Designing a nanobody against a bacterial thioesterase

A methionine on a helix near the C-terminus marks this site on bacterial 4-hydroxybenzoyl-CoA thioesterase. Alanines, prolines and leucines make its surroundings largely nonpolar, with charged and polar residues nearby.

Target sequence: MSEPRPQPGRRADFLHFHAIPTRWMDNDVYGHVNNVVYYSWFDTAVNHYLVQQGALDIEHGEVIGLVIETQCNYFASVAFPDLIEVGVRVAHLGRSSVRYELGIFKAGEESAAARGHFVHVYVDRASRRPVALPEALRAALMPLTLLMPG

Starting nanobody: QVQLQESGGGLVQPGSSLRLSCAASGFTGDYEIMHWVRQAPGKGPEWVSSIMLEESITNYATSVKGRFSISRDNPSKTLYLQMNSLRPEDSAVYYCAAIDLDESDDSDNYPNYRGQGTQVTVSS

Backbone model:
């Protein structure tokens, strides 16, 4: 079999969600949220979670995440004033890297409007060399590794 | 094959305690993360607690922090969830799940093993 086509999946594929209201300016001239905004939602959802869990100190933390890869597939349009919910899970937990899987859901819908991934490499802030994930970061990521099979 | 079996559920009154157990068998490698997840009727699954076994790192959902305690007996490989000060909203089927990080090094997803669940009902 060739590689399967990307599928929107379901809300049940995720246990953690972050709500983000769309903005007036997110709509492009065709009346839908421009695809570049979706990447800002991925970034916001992941980093908001880490800050909320005490795993990321933006100003003083010695370890920071650098994006090395991101990708998004689109299944349905989103438009202002939709409220979206970003589902977050961890698909791969490496020594210094994390692959996050993201799902964009319009509030109240079970099928994703978009799915994508976000790969971070965690590095020392000063040297920018990869480092092992700190304990607080590993603790925060543990719940996101859970996948409830159907 | 990996098998997980939960036990220790029951019908109890609010304010009571219960200890759930999860026995694991059939693992061929080291599993490094175990979870407790619960599901109430008509609701989606809710993550409850996790433990990363080698570092003994634990984490809890806000709704249960301070009342529930996750632990594991390393010799028997049995996972426990001590549930204190139970409330009616804790009523659910409780499942344990295990993640084998070594098997996920080259794949998009970790293997995720789950038992059949044990019912907890908190009712006056």
């Amino acid at each position: 079999m060739s590689e399967p086509r990307p599928q929107p999946g379901r809300r049940a594929d995720f246990l953690h969600f972050h709500a983000i209201p769309t903005r007036w300016m997110d709509n492009d001239v065709y009346g839908h949220v421009n695809n570049v905004v979706y990447y800002s939602w991925f970034d916001t959802a992941v980093n908001h979670y880490l800050v909320q869990q005490g795993a990321l100190d933006i100003e003083h933390g010695e370890v920071i995440g650098l994006v090395i890869e991101t990708q998004c597939n689109y299944f349905a349009s989103v438009a202002f004033p939709d409220l979206i919910e970003v589902g977050v899970r961890v698909a791969h937990l490496g020594r210094s890297s994390v692959r996050y899987e993201l799902g964009i859901f319009k509030a109240g819908e079970e099928s994703a409007a978009a799915r994508g991934h976000f790969v971070h490499v965690y590095v020392d802030r000063a040297s920018r060399r990869p480092v092992a994930l700190p304990e607080a970061l590993r603790a925060a990521l543990m719940p996101l590794t859970l996948l409830m099979p159907g | 094959q990996v098998q997980l079996q939960e036990s220790g559920g029951g019908l109890v009154q609010p304010g009571s305690s219960l200890r759930l157990s999860c026995a694991a068998s059939g693992f061929t490698g080291d599993y490094e993360i175990m979870h407790w997840v619960r599901q109430a009727p008509g609701k989606g699954p809710e993550w409850v607690s996790s433990i990363m076994l080698e570092e003994s790192i634990t984490n809890y959902a806000t709704s249960v922090k301070g009342r529930f305690s996750i632990s594991r007996d390393n010799p028997s490989k049995t996972l426990y969830l001590q549930m204190n000060s139970l409330r009616p909203e804790d009523s659910a089927v409780y499942y344990c799940a295990a993640i084998d990080l070594d098997e996920s090094d080259d794949s998009d997803n970790y293997p995720n093993y789950r038992g059949q669940g044990t019912q907890v009902t908190v009712s006056s």

Every structure and binding outcome here is a prediction, with no affinity measurement behind it. Numbering is sequential along each chain, not by an antibody scheme, and residues belong to the binder unless assigned to the target. Each variant is compared with the template, the best design so far, initially the starting nanobody.

What happens with proline in place of Ile33, serine in place of Asp105 and aspartate in place of Ser107? The variant is predicted to bind much more weakly, with no reliable placement. In the template, Ile33 of CDR1 rests against target Met142, while in CDR3 Ser107 grazes target His92 and Asp105 has no lasting partner. Proline may distort the backbone beside the methionine, though its effect is not isolated.

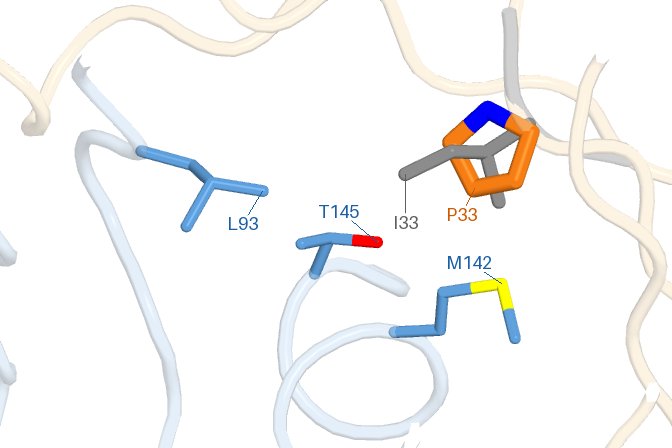
Proline (orange) in place of Ile33 (gray), overlaid on the template's pose, with target Leu93, Met142 and Thr145 (blue). In every panel, a dashed line is a polar contact in that particular model; the text goes by what most predictions agree on, which may be fewer bonds.

How does the binder fare with aspartate in place of Asn59, glycine in place of Asp108 and serine in place of Asn112? The set is computed to be strongly unfavorable. Asn59 in CDR2 and Asn112 in CDR3 hydrogen-bond to the target backbone at Ala139 and Leu147, respectively, while Asp108 only brushes target Ala91. Aspartate lacks asparagine's donor group and serine is shorter, so both bonds may suffer, but the new contacts are uncertain.

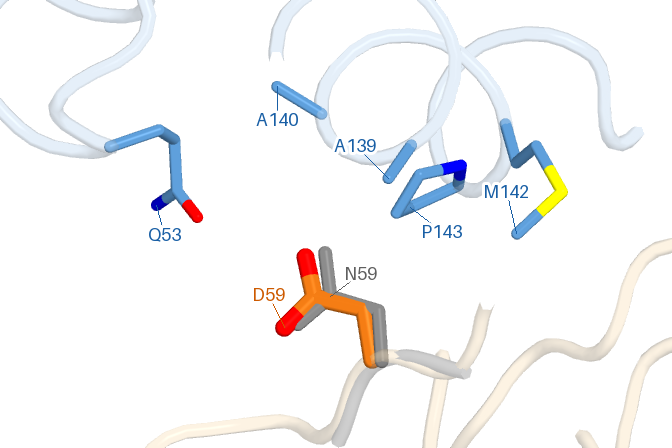
Aspartate in place of Asn59, with target Gln53, Ala139 and Ala140.

What about serine in place of Met52, isoleucine in place of Thr58 and valine in place of Tyr110? Predicted binding is far weaker, and no dependable complex emerges. Met52 in CDR2 lies against target Arg138 and Met142, which Thr58 scarcely reaches. Tyr110 in CDR3 covers target His92 and Leu93 and hydrogen-bonds to the latter's backbone. Smaller side chains at 52 and 110 plausibly leave these surfaces uncovered.

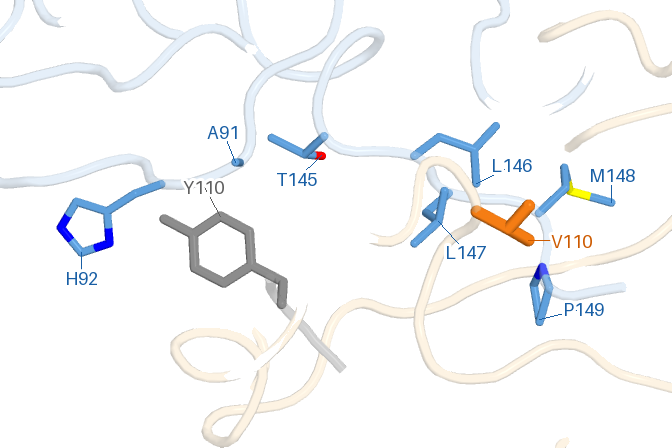
Valine in place of Tyr110, overlaid on the template's pose, with target Ala91, His92 and Thr145.

What follows from isoleucine in place of His35 and tryptophan in place of both Thr58 and Asn59? This combination is computed to be highly unfavorable, leaving the binder's position unresolved. His35 in CDR1 hydrogen-bonds to target Thr145 and touches target Leu146. Isoleucine cannot make that bond, and the tryptophans may crowd the helix where Asn59 meets target Ala139.

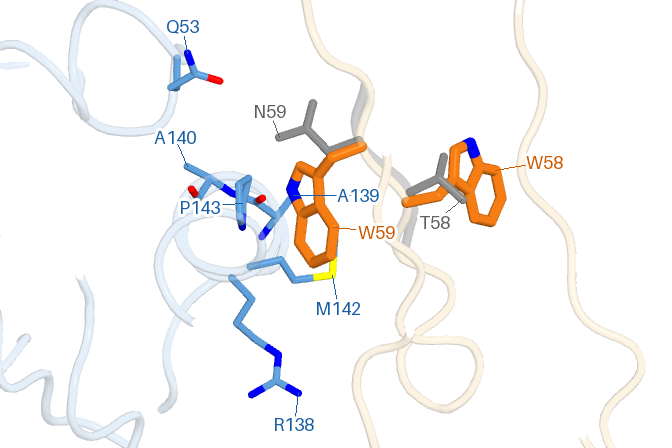
Tryptophans in place of Thr58 and Asn59, overlaid on the template's pose, with target Ala139, Met142 and Pro143.

What is the effect of aspartate in place of Met52, lysine in place of Ile57 and methionine in place of Asp108? The variant is predicted to bind far more weakly and cannot be placed with confidence. Met52 and Ile57 cover the target helix at Glu135, Arg138, Ala139 and Met142, whereas Asp108 is peripheral. Although the new charges look complementary to the target's, burying them may cost more than pairing repays.

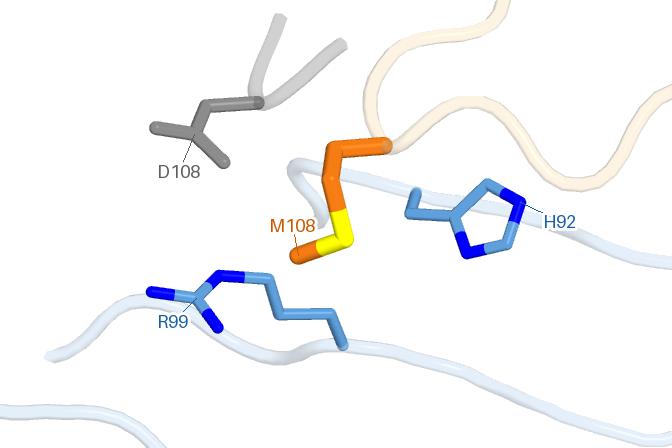
Methionine in place of Asp108, with target His92 and Arg99.

How do tryptophan in place of Ile51, tyrosine in place of Ile57 and asparagine in place of Asp105 compare? Together they are computed to be very unfavorable, with no trustworthy arrangement. Ile51 hardly meets target Met142, Ile57 sits against target Glu135 and Ala139, and Asp105 makes no stable contact. The larger rings may disturb how CDR2 folds or fits the helix.

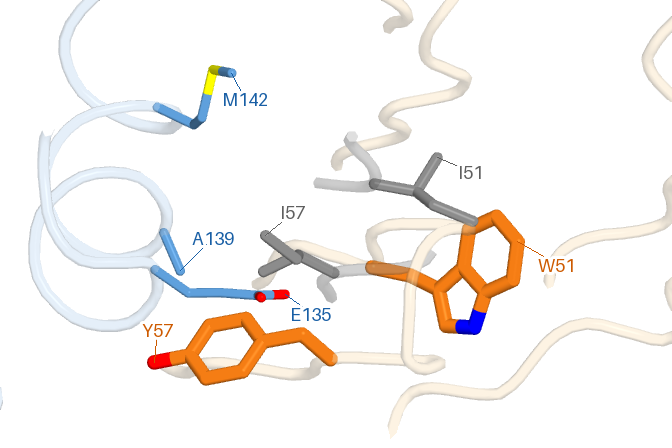
Tryptophan in place of Ile51 and tyrosine in place of Ile57, with target Glu135, Ala139 and Met142.

What happens with tyrosine in place of Ile33? This variant is predicted to bind much more tightly and becomes the template. Tyrosine keeps the contact with target Met142 and extends to target Ala139. Elsewhere, His35 gains contact with target Met142, and Asn59 with target Ala140. This lone replacement earns the credit, probably because its broad ring covers the nonpolar helix face more fully.

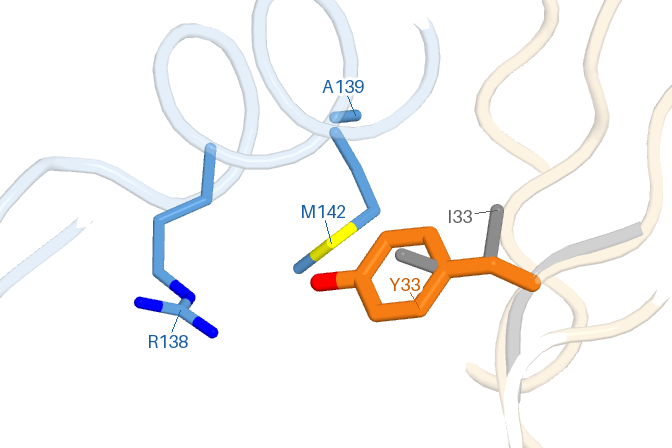
Tyrosine in place of Ile33, with the earlier binder overlaid on the new pose beside target Arg138, Ala139 and Met142.

What about threonine in place of Ile99, glutamate in place of Ser107 and tyrosine in place of Asp108? These CDR3 replacements are computed to be favorable, and all join Tyr33 in the template. Thr99 retains isoleucine's contact with target Met142 but loses target Leu146. Position 107, previously unengaged, takes over hydrogen bonding to target His92 from Asp108, while Tyr108 spreads across target Leu93, Gly94, Arg95 and Arg138. That wider coverage may explain the gain, though no replacement is tested separately.

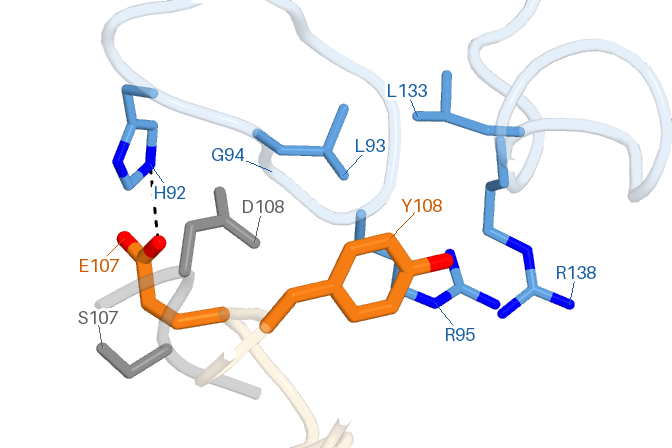
Glutamate in place of Ser107 and tyrosine in place of Asp108, with target His92, Leu93, Arg95 and Arg138.

What does glutamate in place of Asp106 do? Predicted binding is essentially unchanged, so the template stays. Aspartate only skims target Arg95, and glutamate finds no steady partner. Keeping the charge at such a marginal position presumably alters little.

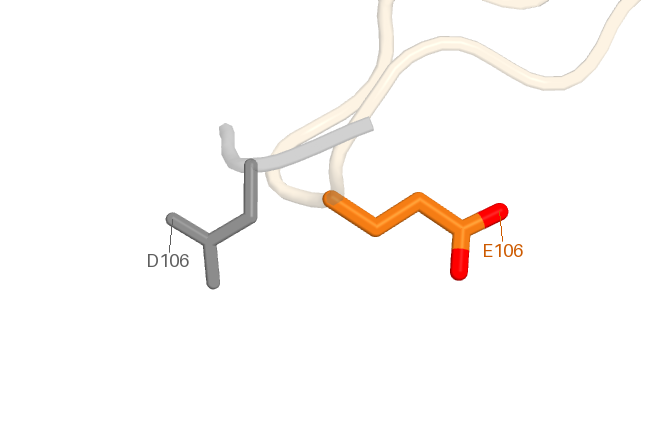
Glutamate in place of Asp106, with no target residue close enough to draw.

And aspartate in place of Glu103? The variant is predicted to bind more weakly. Neither side chain holds a target contact, so direct interactions do not explain this. Elsewhere, Asp106 and Glu107 gain backbone hydrogen bonds to target His92, but Tyr108 loses target Gly94 and Arg138, and His35 loses target Pro143. A shift in CDR3 may be responsible.

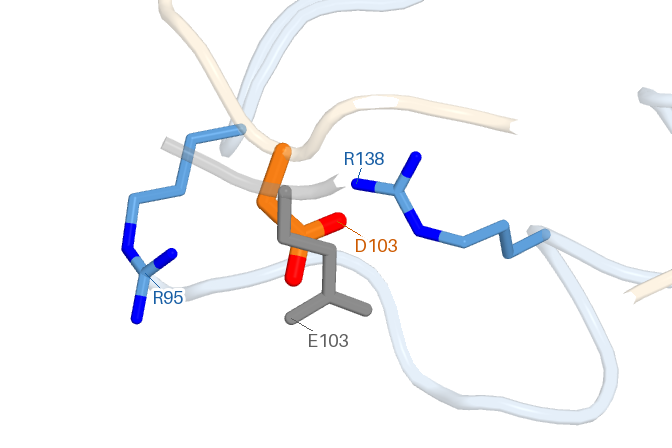
Aspartate in place of Glu103, with target Arg95 and Arg138.

What results from leucine in place of Asp105, glycine in place of Tyr108 and phenylalanine in place of Tyr110? The set is computed to be unfavorable. Leu105 loses a glancing contact with target Arg95, and Gly108 trades tyrosine's broad packing for a backbone hydrogen bond to target His92. Phe110 still touches target Leu93 but loses the bond to its backbone, along with target Met142 and Thr145. The missing ring and hydroxyl probably outweigh the gains, which include Val37 reaching target Leu15.

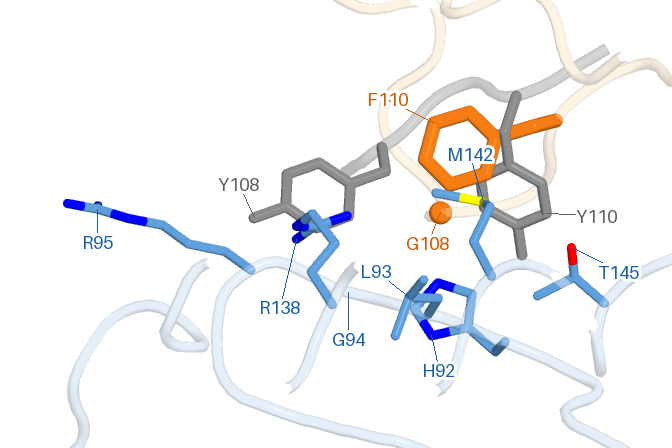
Glycine in place of Tyr108 and phenylalanine in place of Tyr110, with target His92, Leu93, Arg95 and Met142.

How does the binder fare with tryptophan in place of Tyr33, tyrosine in place of Glu55 and isoleucine in place of Tyr110? It is predicted to bind far more weakly, with no convincing fit. Removing Glu55 might ease repulsion from target Glu135. However, isoleucine cannot reproduce Tyr110's side-chain hydrogen bonding at target Leu93, and tryptophan may be too bulky beside target Met142. These effects cannot be separated.

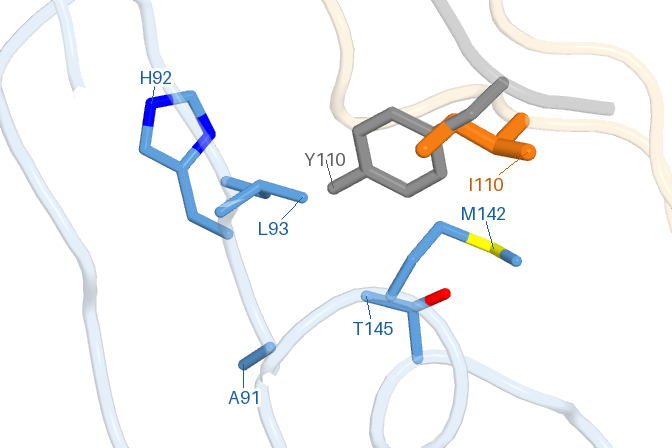
Isoleucine in place of Tyr110, with target Leu93, Met142 and Thr145.

What follows from glutamine in place of both Tyr33 and Asp105, with glutamate in place of Asp106? Weaker binding is predicted. Gln33 keeps target Met142 and hydrogen-bonds to the backbone of target Ala139, yet His35, Met52 and Ile57 lose target Met142, Glu135 and Ala139, respectively. Positions 105 and 106 lose only faint contacts with target Arg95. The new bond seemingly fails to repay the lost packing.

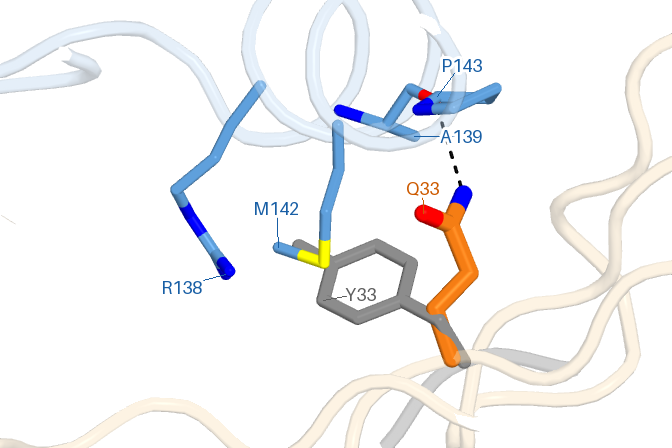
Glutamine in place of Tyr33, with target Ala139, Met142 and Pro143.

What about serine in place of Met52, valine in place of Thr99 and isoleucine in place of Tyr110? The combination is computed to be strongly unfavorable, and its geometry is uncertain. In the template, Met52 meets target Glu135 and Ala139, Thr99 touches target Met142, and Tyr110 bridges target Leu93, Met142 and Thr145. Valine resembles threonine in size, so shrinking 52 and 110 is again the likelier cause.

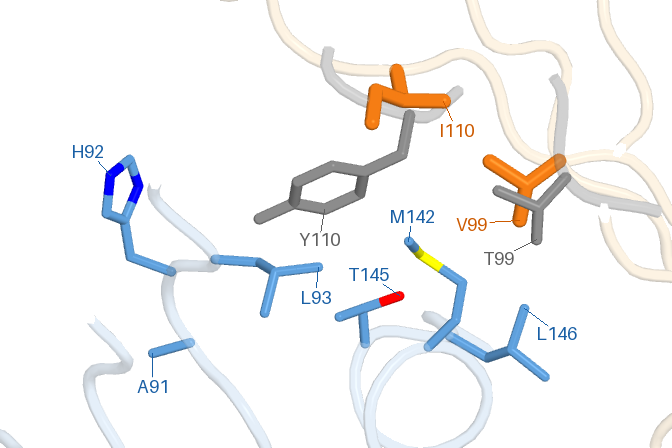
Valine in place of Thr99 and isoleucine in place of Tyr110, overlaid on the template's pose, with target Leu93, Met142 and Leu146.

What is the effect of aspartate in place of Glu32, methionine in place of Ser50 and tyrosine in place of Asp105? Much weaker binding is predicted, without a well-defined complex. Glu32 has no steady partner and Asp105 merely grazes target Arg95, but Ser50 sits directly against target Pro143, where methionine may not fit.

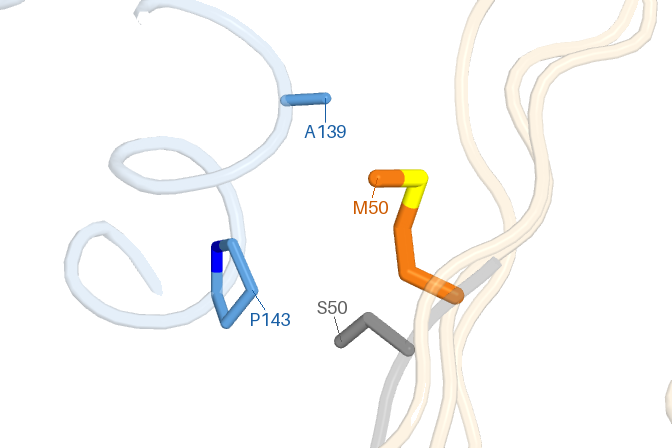
Methionine in place of Ser50, with target Ala139 and Pro143.

The best design overall carries Tyr33, Thr99, Glu107 and Tyr108. It is predicted to bind much more tightly than the starting nanobody, through a confidently modelled interface.

Final sequence: QVQLQESGGGLVQPGSSLRLSCAASGFTGDYEYMHWVRQAPGKGPEWVSSIMLEESITNYATSVKGRFSISRDNPSKTLYLQMNSLRPEDSAVYYCAATDLDESDDEYNYPNYRGQGTQVTVSS

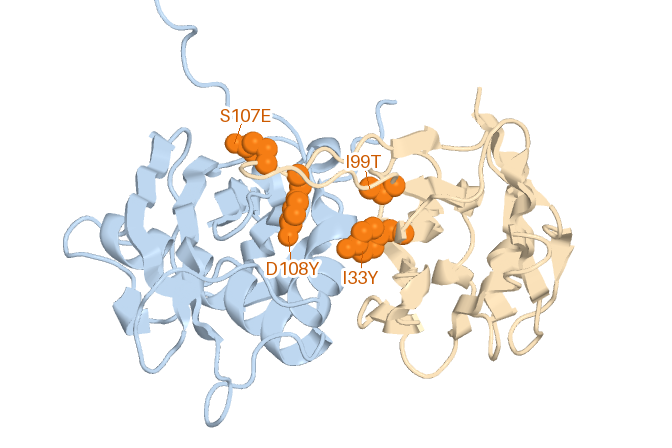
The final complex, with the target pale blue, the binder pale orange and side chains that differ from the start as orange spheres.

The predictions favor broad coverage of the target helix around Met142. Tyrosine at binder position 33 has the clearest support, accompanied by His35, Thr99, a small residue at 50 and nonpolar side chains at 52 and 57. Around target His92 and Leu93, they favor a hydrogen-bonding glutamate at 107 and tyrosines at 108 and 110. Framework residues extend the interface: Val37, Pro45 and Arg114 surround target Met148, while Trp47 covers target Leu15 and Pro143.

The predictions disfavor shortening Glu103, despite its lack of target contact. On evidence from combined replacements only, they also argue against proline, glutamine or tryptophan at 33, bulk at 50, 51, 58 or 59, charge at 52 or 57, and loss of the tyrosine at 108 or 110.